# Fitting a minibinder to a winged helix regulator

The starting design is an 89-residue helical minibinder that lays two of its helices against a putative two-component transcriptional regulator of the winged helix family, from Paludibacter. Every structure here is a computer model, and every binding outcome is predicted from those models rather than measured.

Target sequence: MENERIIFKAHSEALEKLLKTPSYTIGAYSIDVQKKTLTLGAETTRLTNKELHLLILLAANPNVMLERKYLLETIWDENNYFNGRSMDVYLCKLRKLLKADTNLIIINIHGKGYKLIAPSK

Starting binder: MTDEEKAFALVERLILEGKTPEEIALTVFVEYPAMMESPALVEFLDEKSKSPSRKIREGARRFKAYLPDYRIAHRIVDREDERRRRGNQ

Predicted complex (target, then binder):
């Protein structure tokens, strides 16, 4: 009980820390955390909470595989089958949102996790 | 070729490349989003489950098994996103 509360709080604090950064840049896109928007040039798209959270986690960890368990525990607060399928759907939506920058791609690594491929900078 | 025929060719190619259902879904959703919900995809995968190629048979069966829960999750995600838009009004 108390150990579960401590683990849950640590995951929540990790996400909250990322949410304190006001913006992120991913290739040609910018993310405004307060407005929950993704902008490329003159085009701006609103993000849902799950889209924003997944995207900033990936943007903070470019070119590194984030495991399914980590993503589910951090954003959904638990790793279960149905949340896993919902995450897959959100990642499909995010891959589509990023397709205009051909140097960026969200990939799935053999069913084990997701990675944002981005140029080194 | 029709968009449907192009989508089927893409799915078969990804199976031959050894992609997982999650990897196939990522690609097909971006290029042919309506195909992820199409009954024709299930029929195509049923046909490919009888292919002389073991790799195509196994990949088709694996992707077919993935689709029902993906489709349910997609509807749930869309419903949640719609509620949040209404709740923000």
């Amino acid at each position: 009980m108390e150990n579960e509360r401590i683990i849950f709080k640590a995951h929540s604090e990790a996400l909250e820390k990322l949410l304190k950064t006001p913006s992120y840049t991913i290739g040609a896109y910018s993310i405004d955390v307060q407005k929950k928007t993704l902008t490329l040039g003159a085009e701006t798209t609103r993000l849902t909470n799950k889209e924003l959270h997944l995207l900033i986690l990936l943007a903070a960890n470019p070119n590194v595989m984030l495991e399914r368990k980590y993503l589910l525990e951090t954003i959904w607060d638990e790793n279960n089958y149905f949340n896993g399928r919902s995450m897959d759907v959100y990642l499909c939506k995010l891959r589509k949102l990023l397709k205009a920058d051909t140097n960026l791609i969200i990939i799935n690594i053999h069913g084990k996790g997701y990675k944002l491929i981005a140029p080194s900078k | 070729m029709t968009d449907e025929e192009k989508a089927f060719a893409l799915v078969e190619r990804l199976i031959l490349e050894g992609k997982t259902p999650e990897e196939i879904a990522l690609t097909v959703f971006v290029e042919y989003p309506a195909m992820m919900e199409s009954p024709a995809l299930v029929e195509f995968l049923d046909e490919k489950s009888k292919s002389p190629s073991r790799k195509i048979r196994e990949g088709a069966r694996r992707f077919k098994a993935y689709l029902p829960d993906y489709r349910i999750a997609h509807r749930i995600v869309d419903r949640e996103d719609e509620r949040r838009r209404r709740g923000n009004q």

On binder helix 2, Leu26, Phe29 and Val30 cover the target surface around Cys92, Arg95 and Lys96. On helix 5, Tyr66, Tyr70 and Val77 follow the neighbouring stretch, from target Arg85 to Lys93. Each mutant is made from the best design so far.

## Around target Arg85 and Asp88

With E22Q+R84K, predicted binding comes out stronger than for the starting design. Binder Glu22 forms a salt bridge with target Arg85 but sits near the target's negative Asp88. Neutral Gln22 sheds both attraction and repulsion while still touching target Asn108, and binder Thr27 gains a hydrogen bond to target Arg95. Binder position 84 has no steady contact either way. The two effects cannot be separated, and both substitutions are kept.

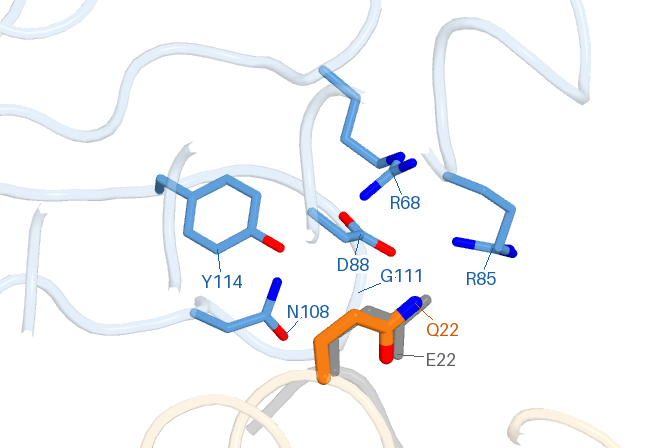
E22Q near target Arg85, Asp88 and Asn108, with the old side chain in gray, the new one in orange and target residues in blue. Dashes in these pictures mark polar contacts in a single prediction; only those that persist from model to model count as bonds in the text.

With D69E+H74K, the binder's modelled hold on the target loosens. Binder Glu69 trades aspartate's hydrogen bond to target Tyr81 for a salt bridge with target Arg85, while Lys74 rests on target Val89 as histidine does. Binder Asp78 loses its salt bridge to target Lys93. The losses may outweigh the gain in this combination, which is dropped.

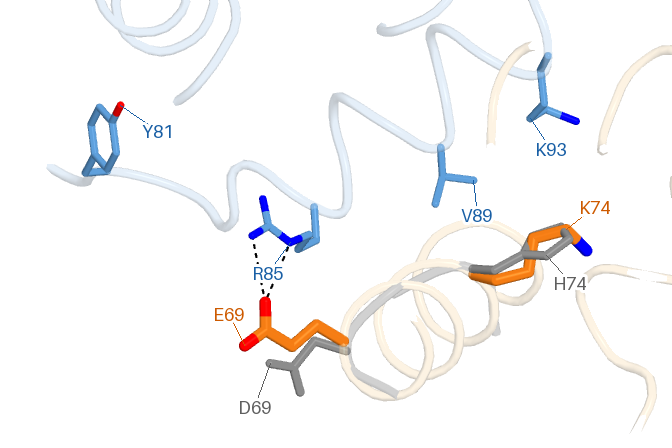
D69E+H74K with target Tyr81, Arg85, Val89 and Lys93.

With V30Q+Y70R, the binder is predicted to bind far less tightly. It has no reliable placement, so its new contacts are unknown. In the parent, Val30 lies along target Arg95, Lys96 and Lys99, and Tyr70 covers target Val89 and Cys92. More polar side chains plausibly suit that packing poorly.

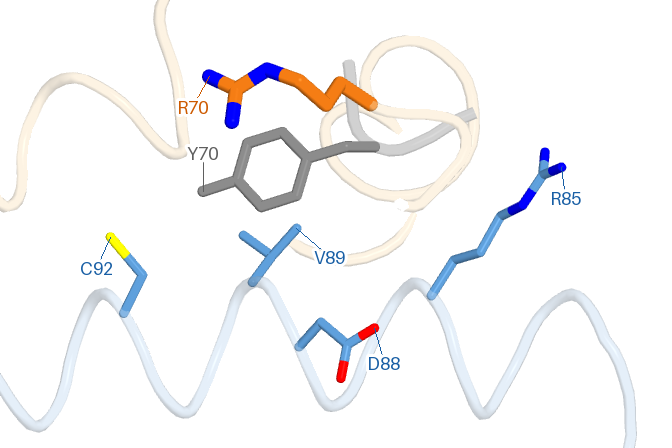
Y70R beside target Asp88, Val89 and Cys92.

Versus the best design so far, M36E+H74K is expected to be an equally good binder. Binder Glu36 forms a salt bridge with target Lys96, where methionine has no lasting contact, and Lys74 stays on target Val89. Binder Glu23 loses its salt bridge to target Arg95 as nearby hydrogen bonds rearrange, so the changes may cancel. Neither substitution is adopted here.

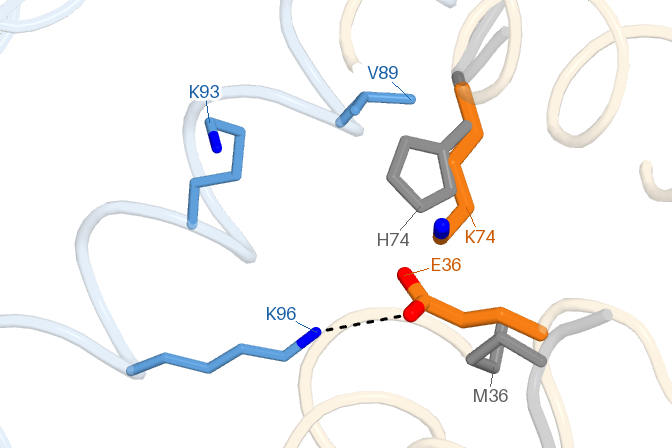
M36E+H74K with target Val89, Lys93 and Lys96.

For Y66K+D69P+Y70K, the computed interface binds far worse, and no dependable pose emerges. The original binder residues supply hydrogen bonds to target Asp88 and Tyr81 and aromatic packing around target Arg85 and Val89. Losing these could be costly, and proline may also distort helix 5.

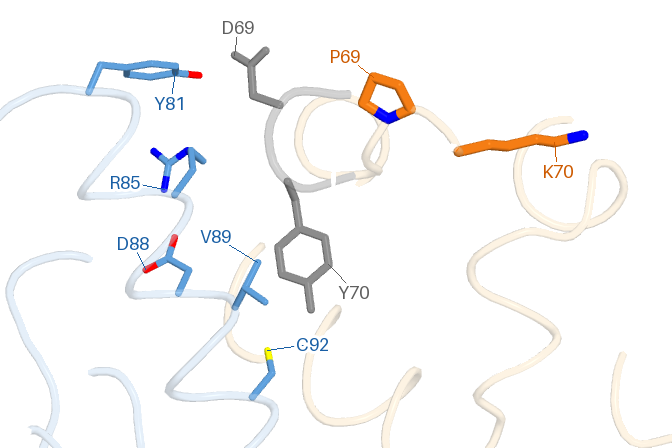
D69P and Y70K, overlaid on the earlier design's pose, near target Tyr81, Arg85 and Val89.

The binder with Q22Y+V77L is a much weaker predicted hit, with no settled position on the target. Binder Gln22 normally touches target Asn108, and Val77 nestles among target Ser86, Val89, Tyr90 and Lys93. Both replacements are larger, so crowding is possible at either site.

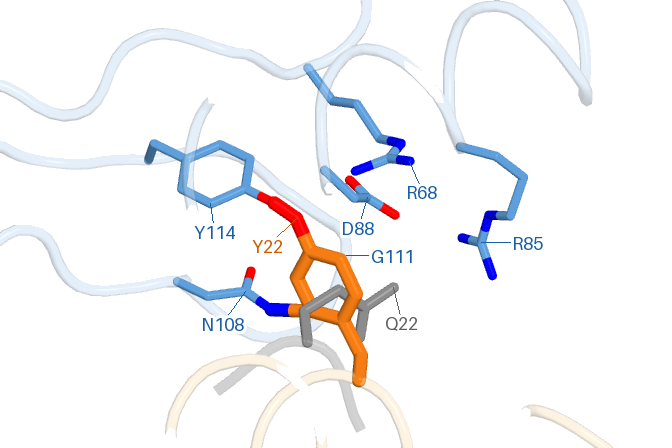
Q22Y near target Arg85, Asp88 and Asn108.

With Q22N+R85N, predicted binding comes out far weaker, again without a trustworthy pose. The shorter Asn22 might miss the contact that binder Gln22 makes with target Asn108, while the binder's own Arg85 has no steady contact to lose. These contacts do not explain so large a drop.

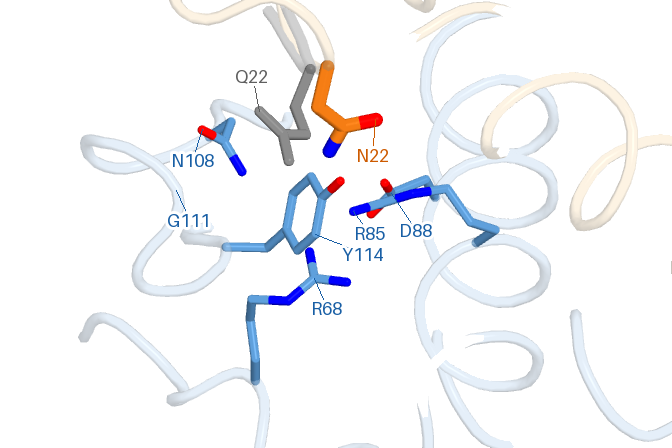
Q22N, overlaid on the earlier design's pose, near target Asp88 and Asn108.

With F29V+Y70R+D81S, the modelled hold loosens sharply and the binder's placement becomes uncertain. In the parent, Phe29 and Tyr70 lie near target Cys92, and Asp81 hydrogen-bonds to target Tyr90. This is another poor result involving Y70R, although its companions could share the blame. The best design so far still carries only E22Q+R84K.

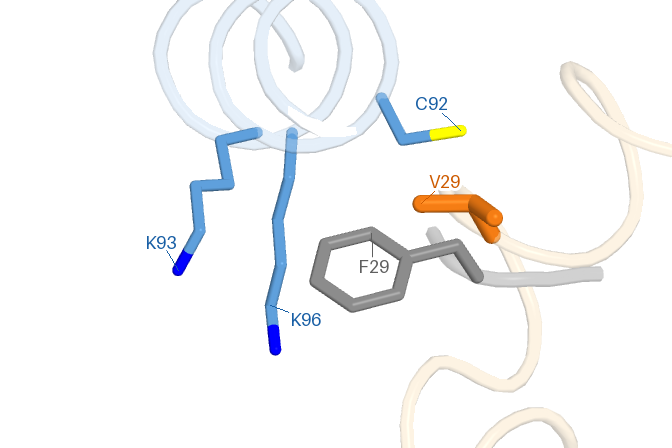
F29V, overlaid on the earlier design's pose, beside target Cys92, Lys93 and Lys96.

## The lysines at the rim

With M36E+D69E+K84E, the binder appears in the model to bind more tightly. Binder Lys84 has no steady partner, but Glu84 forms a salt bridge with target Lys36, lies against Thr48 and hydrogen-bonds to the side chain and backbone of target Asn49. Binder Glu36 again pairs with target Lys96, while Glu69 leaves target Tyr81 and stays against Arg85.

M36E and D69E each appear earlier in mutants that bring no gain, which points toward K84E without isolating it. An acid seems well suited to a patch offering a positive charge and hydrogen bond donors. All three substitutions are carried forward.

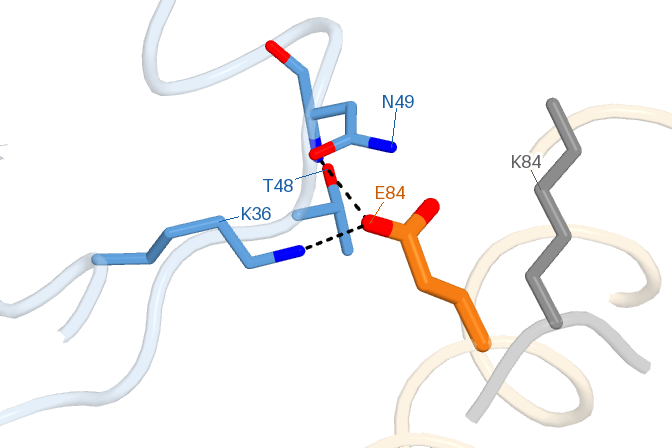
K84E with target Lys36, Thr48 and Asn49.

## The pocket by target Cys92 and Tyr114

Versus the best design so far, L26Q+V30E+V77A is expected to be much the weaker binder. Binder Leu26 fits against target Leu91, Cys92, Arg95 and Tyr114. Glutamine hydrogen-bonds to target Arg95, Asn108 and Tyr114 but abandons Leu91 and Cys92. Binder Glu30 also loses target Cys92, and Ala77 reaches only target Tyr90. The new polar contacts apparently cannot repay the lost nonpolar packing.

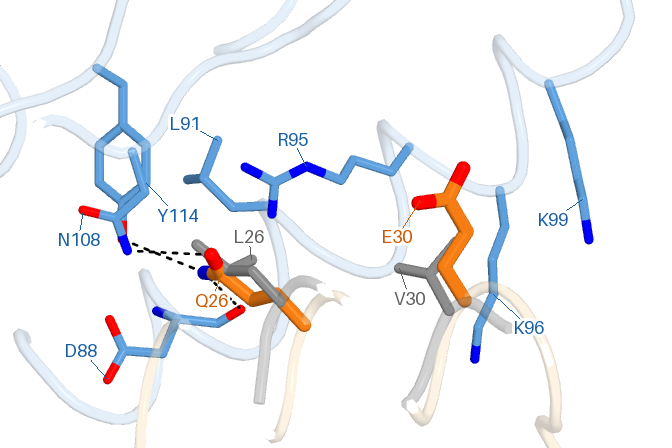
L26Q and V30E among target Leu91, Arg95, Lys99, Asn108 and Tyr114.

For L26F+Y66L, the modelled interface binds far worse. Binder Phe26 keeps leucine's packing partners and adds target Ile106 and Ile107, but its backbone no longer hydrogen-bonds to target Arg95. Binder Leu66 only grazes target Arg85 and lacks tyrosine's hydrogen bond to target Asp88. The cost could come from the missing tyrosine, an awkward fit of the phenylalanine, or both.

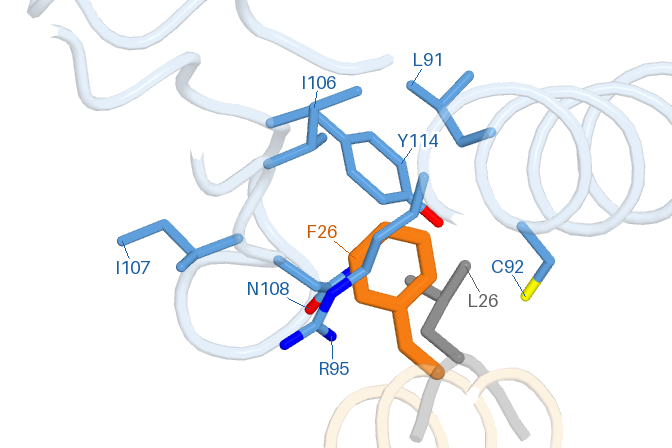
L26F among target Leu91, Cys92, Ile106, Ile107 and Tyr114.

The binder with L26V+Y66I+V77L is a far weaker predicted hit and finds no convincing pose. Binder Val26 may be too short to reach target Leu91, Ile66 has no hydroxyl for target Asp88, and Leu77 may fit poorly by target Val89. All are hydrophobic, which suggests that hydrophobicity alone is not enough.

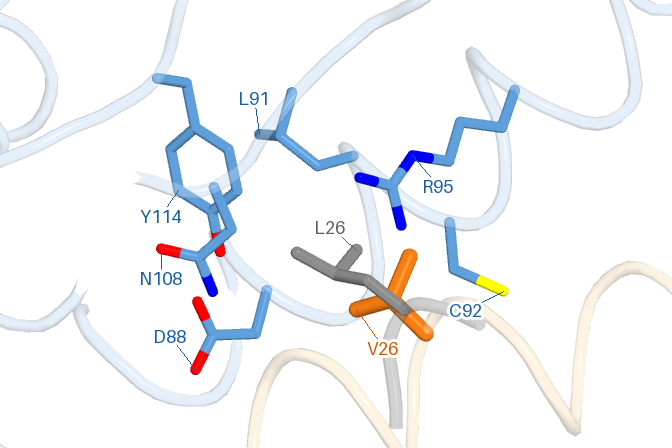
L26V with target Leu91, Cys92, Arg95 and Tyr114.

With L26E+F29M+E36Q, computed binding comes out weaker. Binder Glu26 gains a salt bridge with target Arg95 and hydrogen bonds to Asn108 and Tyr114, but gives up target Leu91 and Cys92. Binder Gln36 loses the salt bridge to target Lys96, while Met29 is as peripheral as phenylalanine. Lost packing and the lost charge pair may both contribute.

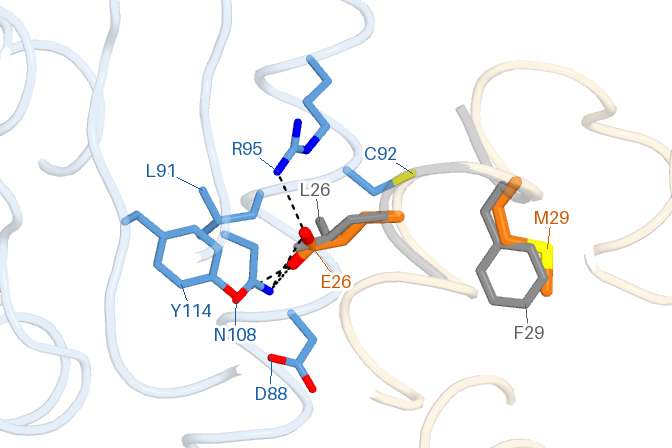
L26E and F29M near target Cys92, Arg95, Asn108 and Tyr114.

With L26Q+D81E+N88Q, the predicted hold loosens greatly. Binder Gln26 again exchanges contact with target Leu91 for hydrogen bonds. Binder Glu81 keeps the salt bridge to target Lys93 but loses the hydrogen bond to Tyr90, while binder Gln88 gains one to target Arg46. Every mutant replacing binder Leu26 has been rejected, suggesting that its shape and nonpolar character suit the pocket, though it is never changed alone.

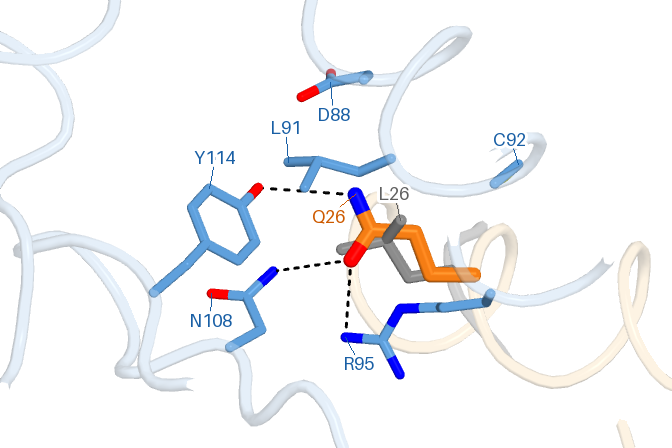
L26Q beside target Leu91, Arg95, Asn108 and Tyr114.

## Along the flanks of the interface

With E23D+F29L+H74K, the binder is predicted to bind about as tightly. Binder Asp23 adds a hydrogen bond to the existing contact with target Asn108, Leu29 only brushes target Lys96, and Lys74 stays on target Val89. These positions seem tolerant of such changes, but the mutant is not kept.

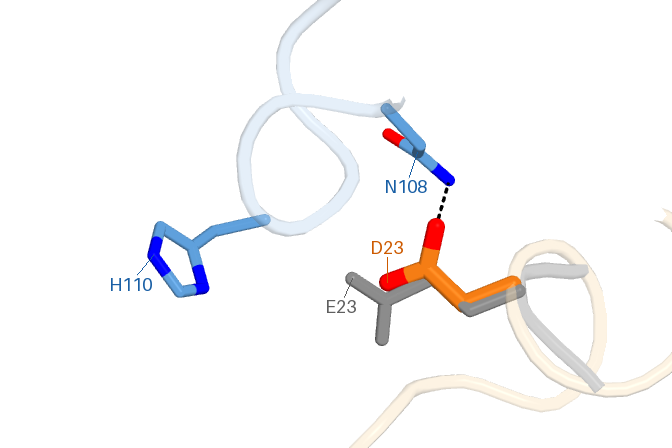
E23D with target Asn108 and His110.

Versus the best design so far, P33A+E69D is probably an equally good binder, according to the prediction. Binder Ala33 makes less contact with target Lys96 than proline does, while Asp69 restores the hydrogen bond to target Tyr81. The effects may be small or offsetting, and the binder retains Pro33 and Glu69.

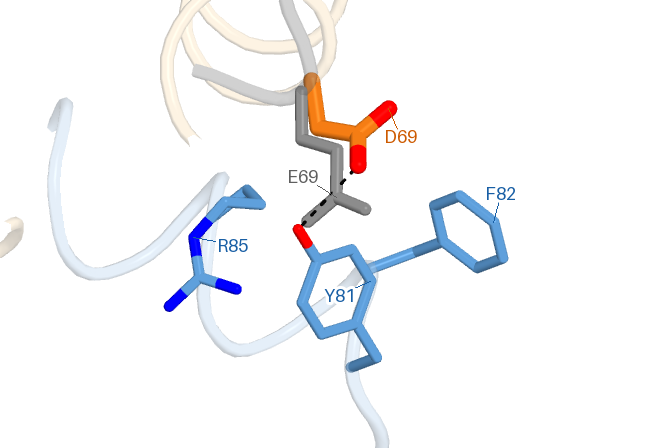
E69D beside target Tyr81, Phe82 and Arg85.

For L16R+T27I, the computed interface binds better. Binder position 16 has no steady contact before or after, and Ile27, like threonine, only skims target Arg95, so their own contacts do not explain the gain. Nearby, binder Thr20 regains target His110, and Leu26 adds packing against target Ile106 and Asn108 while losing its backbone hydrogen bond to Arg95. Helix 2 may be seated a little differently. Both substitutions are kept.

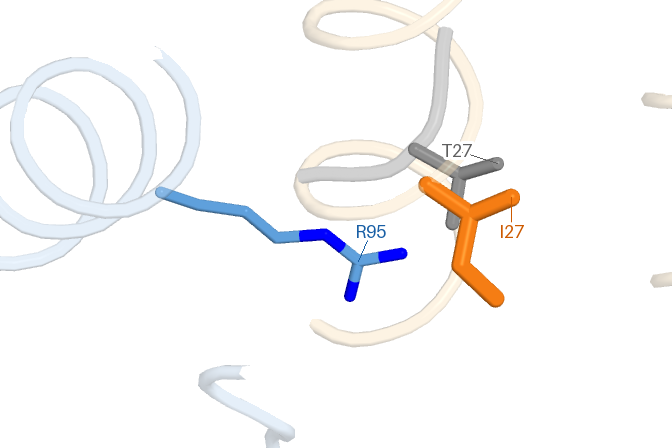
T27I next to target Arg95.

The binder with V30M+E84D is a much weaker predicted hit. Binder Met30 loses valine's packing against target Cys92 and Lys99, along with the backbone hydrogen bond to Lys99. Binder Asp84 preserves glutamate's contacts, although binder Arg85 loses a salt bridge to target Glu51. The contacts cast more suspicion on V30M, but either could matter, and both are dropped.

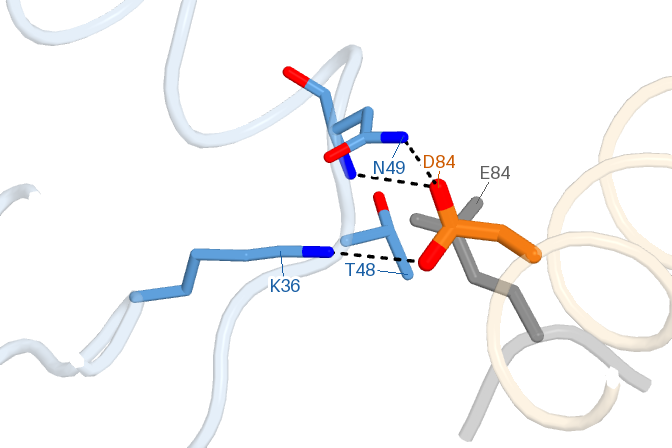
E84D with target Lys36, Thr48 and Asn49.

## The whole interface

The best design overall is the one formed by adding L16R+T27I. It differs from the start by L16R+E22Q+T27I+M36E+D69E+R84E and is predicted to bind far better.

Final binder: MTDEEKAFALVERLIREGKTPQEIALIVFVEYPAMEESPALVEFLDEKSKSPSRKIREGARRFKAYLPEYRIAHRIVDREDERERRGNQ

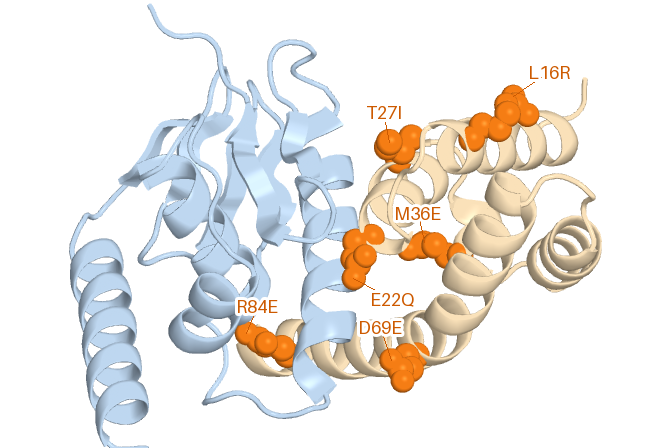
The final complex, with the target in pale blue, the binder in pale orange and side chains that differ from the start as orange spheres.

The predictions favor a binder with a closely fitted, largely nonpolar centre. That means leucine at 26 for the pocket at target Leu91, Cys92 and Tyr114, and compact valines at 30 and 77. It also means tyrosines at 66 and 70, the first to hydrogen-bond to target Asp88 and the second to cover target Val89 and Cys92. These preferences are inferred from combined substitutions.

Around that centre, the models favor acids facing the target's lysines: binder Glu84 at target Lys36 and Asn49, Glu36 at target Lys96, Glu31 at target Lys99, and Asp81 at target Lys93 and Tyr90. Binder positions 23, 29, 33, 69 and 74 appear to allow some variation, while glutamine is the best-supported choice at 22. The predictions argue against resizing the central side chains, putting proline into helix 5, or trading central nonpolar packing for extra hydrogen bonds and charges.